# Side-chain swaps in a nanobody against UPF0102 protein C0603_09020

The target is C0603_09020, a bacterial UPF0102 protein, and the binder is a 120-residue nanobody.

Target sequence: MSLLFGNKGEKKATDFLKKKGYKLLDKNYRCKYGEIDIIMEIGDILVFIEVKARSSEKYGLGYESVTTSKQEKLLKTAQTYMSENGERAARFDVVSIDGDKITHIENAF

Starting nanobody: DVQLVESGGGLVQAGGSLGLSCAASGTISSPFFAGWYRQAPGKQREMVATSVSSSLKAYADSAKGRFTISRDNAKNTVYLQMNSLKPEDTAVYYCNYLLDSPNAPSEDYWGQGTQVTVSS

This is the structural model for those sequences.
Amino acid sequence: MSLLFGNKGEKKATDFLKKKGYKLLDKNYRCKYGEIDIIMEIGDILVFIEVKARSSEKYGLGYESVTTSKQEKLLKTAQTYMSENGERAARFDVVSIDGDKITHIENAF
Amino acid sequence: DVQLVESGGGLVQAGGSLGLSCAASGTISSPFFAGWYRQAPGKQREMVATSVSSSLKAYADSAKGRFTISRDNAKNTVYLQMNSLKPEDTAVYYCNYLLDSPNAPSEDYWGQGTQVTVSS
Repeated sequence: MSLLFGNKGEKKATDFLKKKGYKLLDKNYRCKYGEIDIIMEIGDILVFIEVKARSSEKYGLGYESVTTSKQEKLLKTAQTYMSENGERAARFDVVSIDGDKITHIENAF
Repeated sequence: DVQLVESGGGLVQAGGSLGLSCAASGTISSPFFAGWYRQAPGKQREMVATSVSSSLKAYADSAKGRFTISRDNAKNTVYLQMNSLKPEDTAVYYCNYLLDSPNAPSEDYWGQGTQVTVSS
């Protein structure tokens, strides 16, 4: 996701997920392996979220557009976060935004 | 120093199951990241299933719902349970361990590979 989209799309995704009971923990977390757009929690589960703009093409679909190389980077980045902040049950979600349409894919990979 | 020893490969009929294991010998910390990769003749090596020490996992689309990666960090062993095997799963399967060390480059280790052959 580009830096130009990040703030606006991340705000929409964050607000949408807060209405579903998620609590925000961090945004734009970075380490030597990569970055994660949004980190939230729901109950005892830590949720790492990739925000996608425009999901009308296959490259915009959550887990189909996340290459295996990207998935590996996200796993390593998430593990780095948990090593710093405590290990918990966790998952990766995708939030796809196309204008006002928001699609939330749990366990996207 | 670190040697990965793979086992569990072999010949199986389509629809069957195999369990692969990969044990690290020598003195190491638990791997930060570990995974199973495969390479069929004439193709590039591809990811099958990966995991990190916290047990987050990622699967290739071809493996989802059929394969399960698991780890025993105390034994430095990584497993791949393969169910509902198909002829297109025929490949050499490699395990990979990544050790992460602060202020030093990461260390990759690869196993020798184990052949999985699925007959129709």

The site follows a helical stretch of the target from Thr68 to Glu84, flanked by strand residues such as Phe48 and Phe92 and loop residues such as Lys32 and Tyr33. Numbering is sequential along each chain, not by an antibody scheme. Every structure and binding effect here is computed, not measured. All swaps are in the nanobody, and each variant is built on, and compared with, the best design so far.

## S106D and E107Q

With S106D and E107Q in CDR3, predicted binding is greatly weakened. Ser106 hydrogen bonds to target Tyr33, while Glu107 has no stable contact. The variant cannot be placed reliably, so the loss of that bond is only a possible cause.

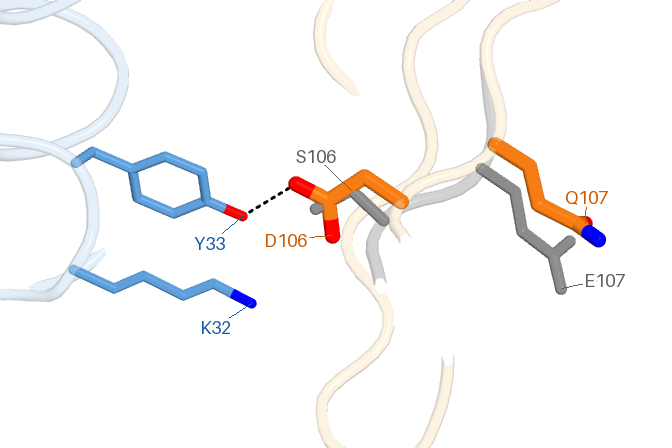
S106D and E107Q near target Lys32 and Tyr33, with old side chains gray, new ones orange and target residues blue. These views use one predicted model apiece and draw its polar contacts as dashes; the text counts only contacts that most of the models share.

## S53D

When S53D is introduced, the modelled complex is much weaker. Ser53 in CDR2 hydrogen bonds to target Gln79, and no dependable binding mode emerges with aspartate. Its negative charge may sit badly near target Glu87.

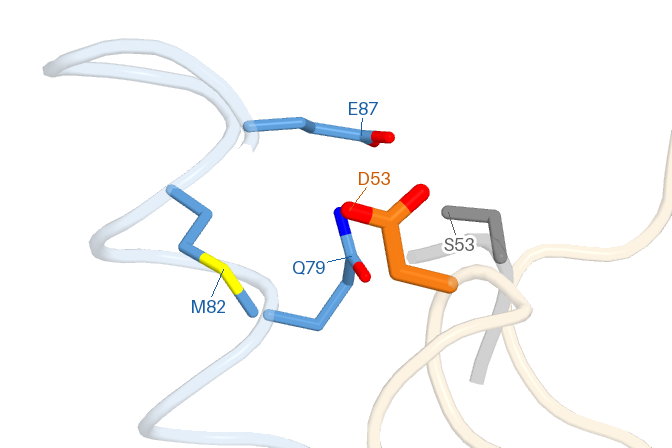
S53D, laid onto the earlier pose, with target Gln79, Met82 and Glu87.

## F33S

F33S is predicted to strongly disfavor complex formation. The nanobody's Phe33, in CDR1, lies against target Glu72 and Lys76, whose side chains offer nonpolar stems. The variant's placement is uncertain, but serine is probably too small to cover them.

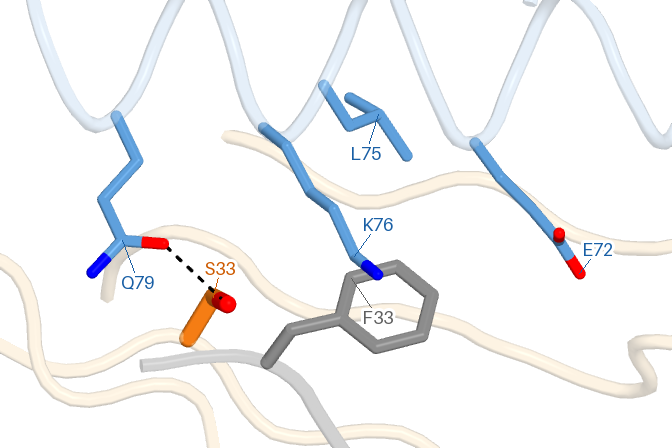
F33S with target Glu72, Leu75, Lys76 and Gln79.

## L56V and S101F

With L56V and S101F, expected affinity drops sharply. Leu56 in CDR2 nestles among target Phe48, Met82, Ala90 and Phe92, whereas Ser101 in CDR3 has no lasting contact. No convincing complex results. Valine may fall short of that hydrophobic patch, though the new phenylalanine could also interfere.

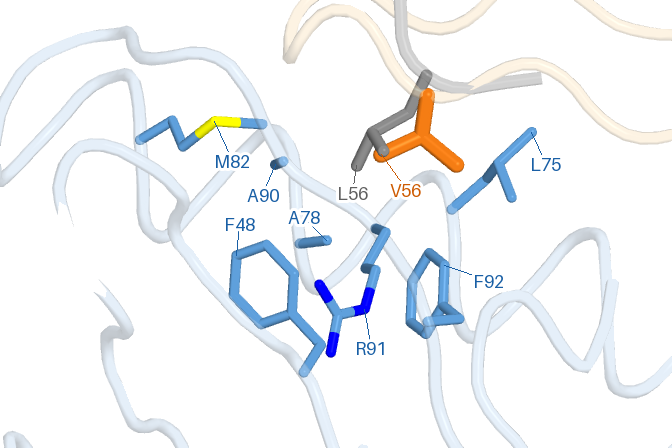
L56V, laid onto the earlier pose, with target residues including Phe48, Met82 and Phe92.

## S54K

S54K leaves predicted binding far weaker. Ser54 in CDR2 makes backbone and side-chain hydrogen bonds to target Gln79 and rests against Met82 and Glu87. Lysine could in principle pair with that glutamate, but the variant finds no reliable fit, perhaps for lack of room.

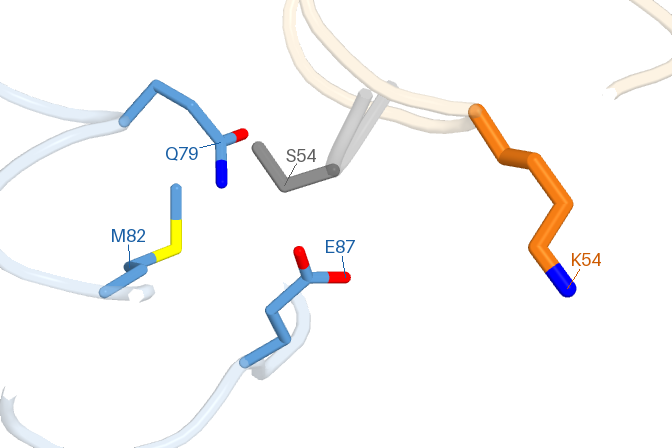
S54K, laid onto the earlier pose, with target Gln79, Met82 and Glu87.

## K57L

When K57L goes in, the modelled complex is tighter. This CDR2 position only grazes target Leu75 and Phe109 with either side chain, so its own contacts don't explain the gain.

Instead, the nanobody shifts. In CDR1, Ser30 gains a hydrogen bond to target Glu87, and Pro31 gains a backbone hydrogen bond to target Gln79 and contact with Met82. The nanobody's Phe32 gives up target Tyr33, Lys76 and Gln79. Removing a charge beside hydrophobic residues may favor this arrangement. K57L is carried forward.

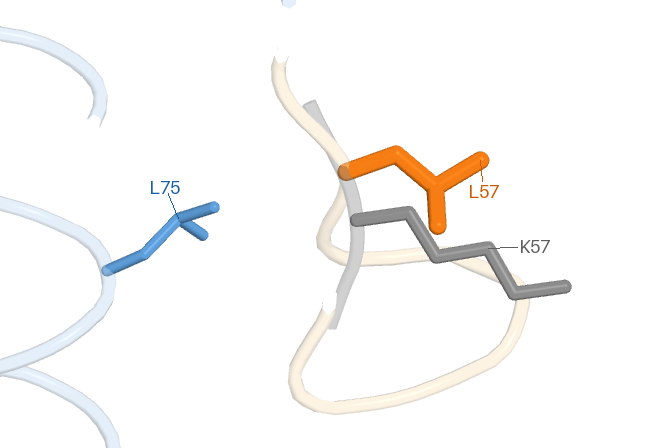
K57L beside target Leu75.

## Y59R

Relative to the K57L design, Y59R is predicted to strongly disfavor binding. Tyr59 in CDR2 brushes target Thr68 and Gln71, and arginine brushes only Gln71. So small a change in contacts doesn't account for the drop.

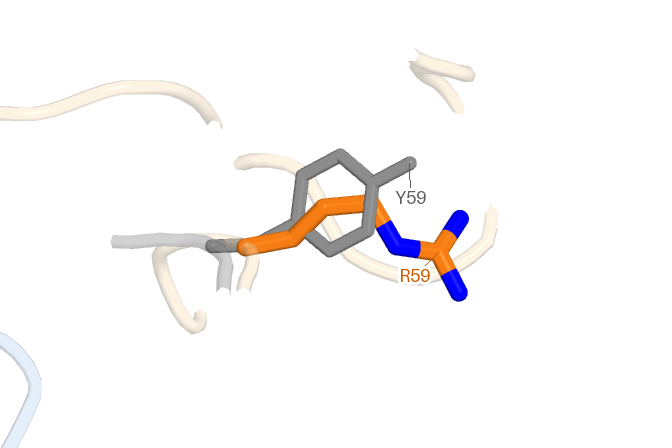
Y59R, with no target residue close enough to be drawn.

## V52M

With V52M, affinity is expected to fall steeply. Val52 in CDR2 sits against target Leu75 and Gln79. Methionine is also hydrophobic, yet gives no trustworthy pose, which suggests that the space suits a compact side chain.

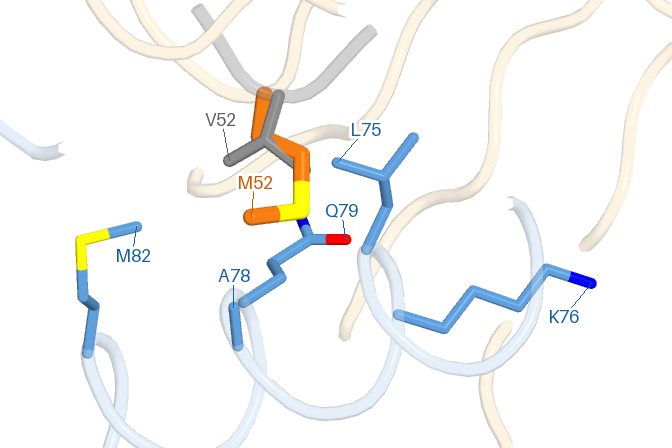
V52M with target residues including Leu75 and Gln79.

## L98T

L98T greatly weakens predicted binding. Leu98 in CDR3 packs against target Tyr33 and Lys76, while the shorter, more polar threonine only skims Lys76.

The pose moves too. The nanobody's Phe33 picks up target Tyr33, Val52 picks up target Lys76, and Ser53 bonds to target Gln79, but the Ser30 and Pro31 contacts that came with K57L disappear. Leucine seems to help hold that arrangement.

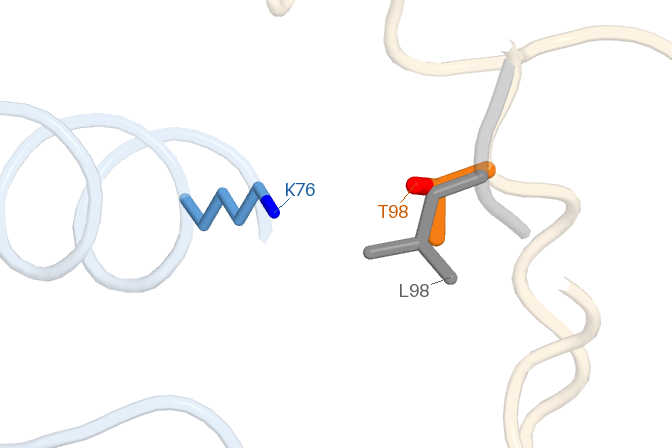
L98T near target Lys76, with the old binder laid onto the new pose.

## P31Y and A58Y

With P31Y and A58Y, the computed complex is far weaker. Pro31 bonds through its backbone to target Gln79 and touches Met82, Ser83 and Glu87, while Ala58 in CDR2 meets target Gln71 and Leu75. The variant has no clear placement, and either tyrosine could be crowding the helix.

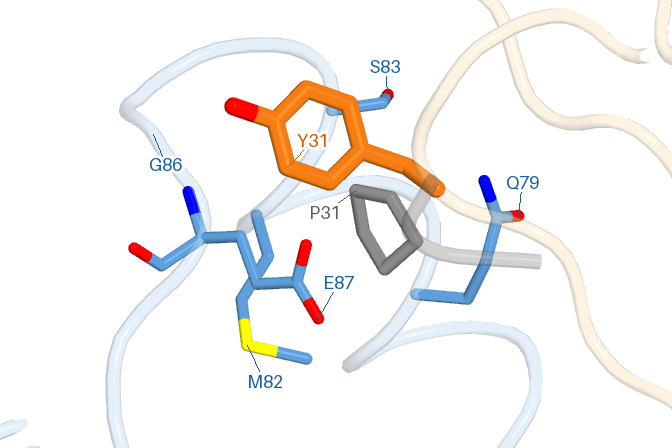
P31Y, laid onto the earlier pose, with target residues including Gln79, Met82 and Glu87.

## F33P and D100L

Together, F33P and D100L are predicted to heavily disfavor the complex. The nanobody's Phe33 now covers target Leu75, Lys76 and Gln79. Asp100 in CDR3 forms a salt bridge with target Lys32, bonds to and packs against Tyr33, and makes backbone hydrogen bonds to Gln79 and Ser83. No credible pose remains, and losing either the ring or the charge could be responsible.

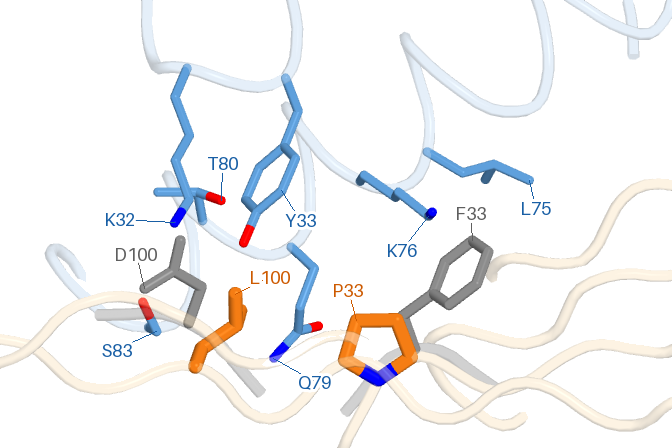
F33P and D100L with target residues including Lys32, Tyr33, Lys76 and Gln79.

## T50L and L56Q

With T50L and L56Q, expected affinity decreases greatly. Thr50 in CDR2 has only marginal contact with target Glu72 and Leu75, while Leu56 lies against target Ala90, Arg91 and Phe92. The variant cannot be positioned with confidence. A polar amide on that largely nonpolar patch is a plausible cause, but it isn't tested alone.

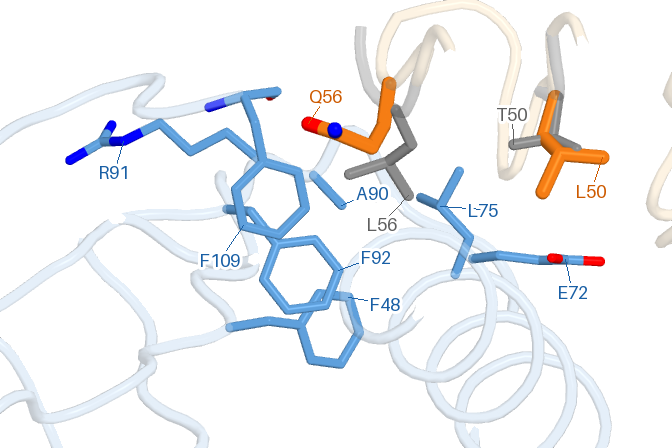
T50L and L56Q, laid onto the earlier pose, with target residues including Glu72, Leu75 and Phe92.

## Y59L and L99F

When Y59L and L99F are introduced, predicted binding improves. Position 59 stays peripheral, with leucine just brushing target Thr68. In CDR3, Leu99 hardly reaches target Gln79, whereas Phe99 packs against Ser83. The nanobody's Phe33 also gains target Glu72, while Pro31 loses target Ser83.

The ring may cover the helix better, but the credit belongs to the pair. Both swaps join K57L in the best design so far.

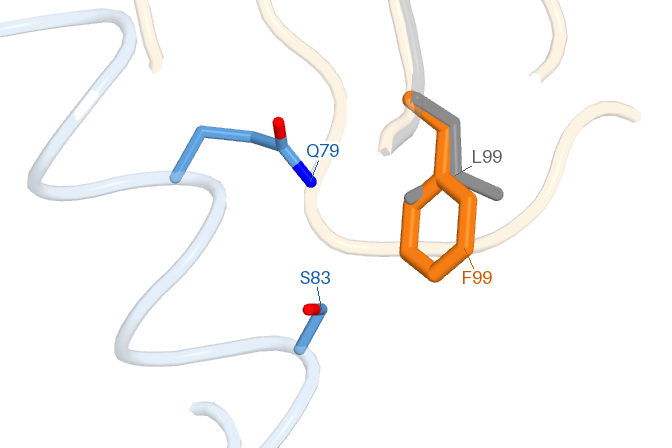
L99F with target Gln79 and Ser83.

## F99T and S101H

With F99T and S101H, the modelled complex is much weaker. Thr99 trades the ring's packing on target Ser83 for a hydrogen bond to Gln79. His101 touches target Ser83 but lacks the hydrogen bond that Ser101 makes to it in this design. Either exchange may be a poor one.

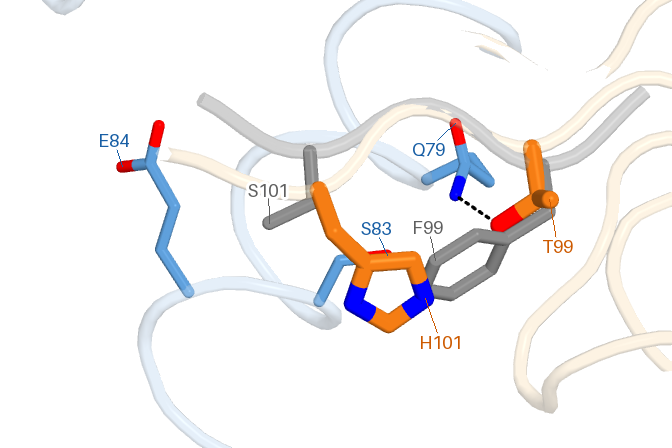
F99T and S101H with target Gln79, Ser83 and Glu84.

## D100G

D100G is predicted to disfavor complex formation. Glycine loses the salt bridge to target Lys32 and the contacts with Tyr33, and stays only loosely near Gln79 and Ser83. Pro31 regains target Ser83, but the nanobody's Phe33 and Met47 lose target Glu72, and Leu56 loses target Phe92. Aspartate appears both to supply a matching charge and to steady the wider interface.

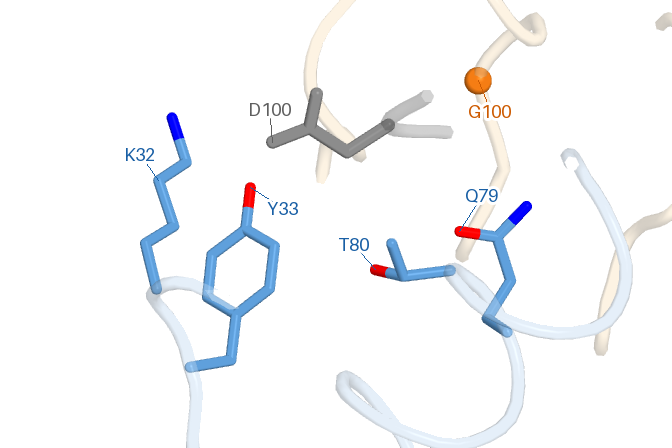
D100G with target Lys32, Tyr33, Gln79 and Thr80.

## L98W and S101E

With L98W and S101E, affinity is expected to drop a long way. Trp98 keeps target Tyr33 and Lys76 and adds Gln79. Glu101 loses the hydrogen bond to target Ser83, and framework Met47 loses target Glu72. The extra ring contact brings no net benefit here, perhaps because of its bulk or because Glu101 puts negative charge near target Glu84.

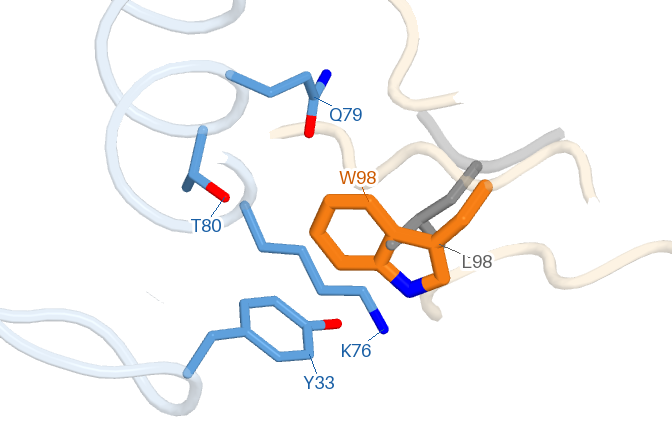
L98W with target Tyr33, Lys76, Gln79 and Thr80.

## L59V and L98T

L59V with L98T severely weakens predicted binding. Leu59 only grazes target Thr68, while Leu98 packs against target Tyr33 and Lys76. The variant yields no reliable complex. L98T already does badly alone, so it is the likelier cause.

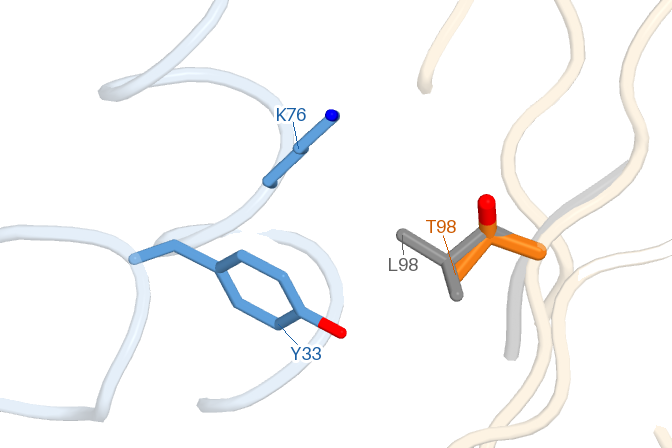
L98T, laid onto the earlier pose, with target Tyr33 and Lys76.

## T50H and F99H

With T50H and F99H, the computed complex is weaker. His50 packs against target Glu72, which threonine hardly reaches, but the nanobody's Phe33 loses that same partner. His99, like Thr99, bonds to target Gln79 instead of covering Ser83. This hints that packing is worth more at position 99, though neither polar residue is tested alone.

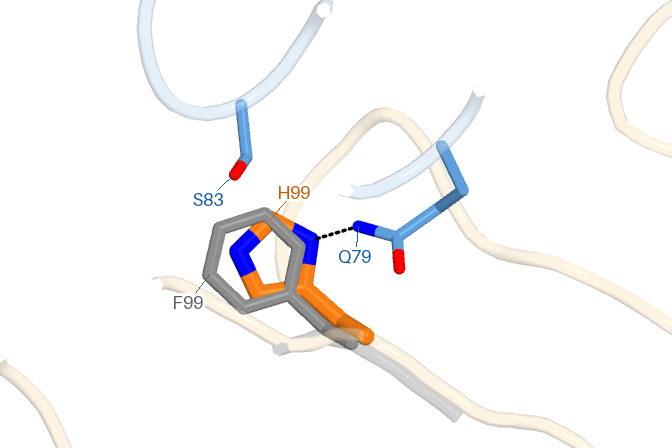
F99H with target Gln79 and Ser83.

## L56Q and L57Q

Together, L56Q and L57Q are predicted to strongly disfavor binding. Leu56 now contacts target Phe48, Leu75, Ala90, Arg91 and Phe92, and Leu57 skims target Leu75 and Phe109. No dependable pose is found, probably because two polar amides match this hydrophobic surface poorly.

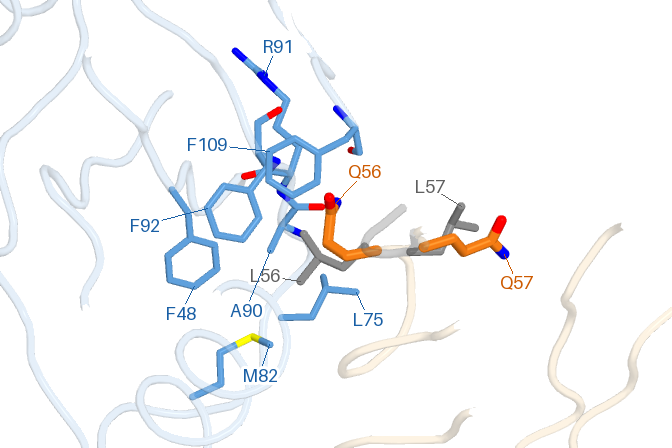
L56Q and L57Q, laid onto the earlier pose, with target residues including Phe48, Leu75, Phe92 and Phe109.

## What this target wants from a binder

The best design overall carries K57L, Y59L and L99F. It has a confidently modelled interface and is predicted to bind far better than the starting nanobody.

Final sequence: DVQLVESGGGLVQAGGSLGLSCAASGTISSPFFAGWYRQAPGKQREMVATSVSSSLLALADSAKGRFTISRDNAKNTVYLQMNSLKPEDTAVYYCNYLFDSPNAPSEDYWGQGTQVTVSS

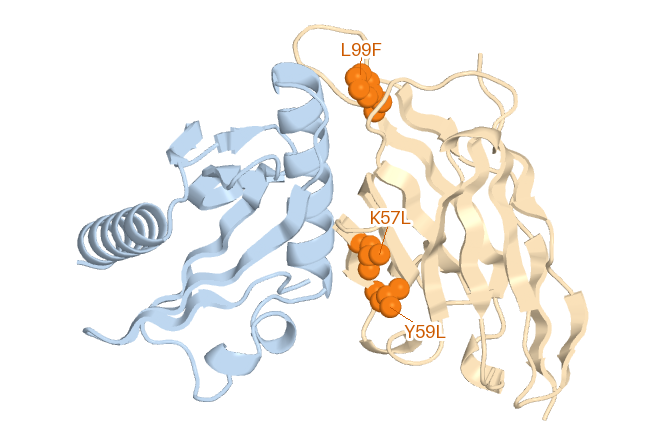
The whole final complex, with the target pale blue, the binder pale orange and side chains that differ from the start as orange spheres.

The predictions favor nonpolar cover along the target helix: aromatic Phe33 over target Glu72, Leu75, Lys76 and Gln79, compact Val52 against target Leu75, and Leu98 against target Tyr33 and Lys76. They also favor Leu56 on the patch around target Phe48 and Phe92, and Phe99 on target Ser83, although both are only tested alongside other swaps. Leucine does well at the peripheral positions 57 and 59, without a clear contact to explain it.

Among polar contacts, the best supported is acidic Asp100 facing target Lys32 and Tyr33. The final model also has hydrogen bonds from Ser30 to target Glu87, Pro31's backbone to target Gln79, framework Tyr37 to target Glu72, Ser55 to the backbone of target Ala90, and Ser101 to target Ser83.

The predictions argue against shrinking nanobody residues 33 or 98, lengthening 52, removing the acid at 100, or introducing aspartate at 53, lysine at 54 or arginine at 59. On evidence from paired swaps, they also discourage polar residues at 56 and 99 and bulky rings at 31 and 58.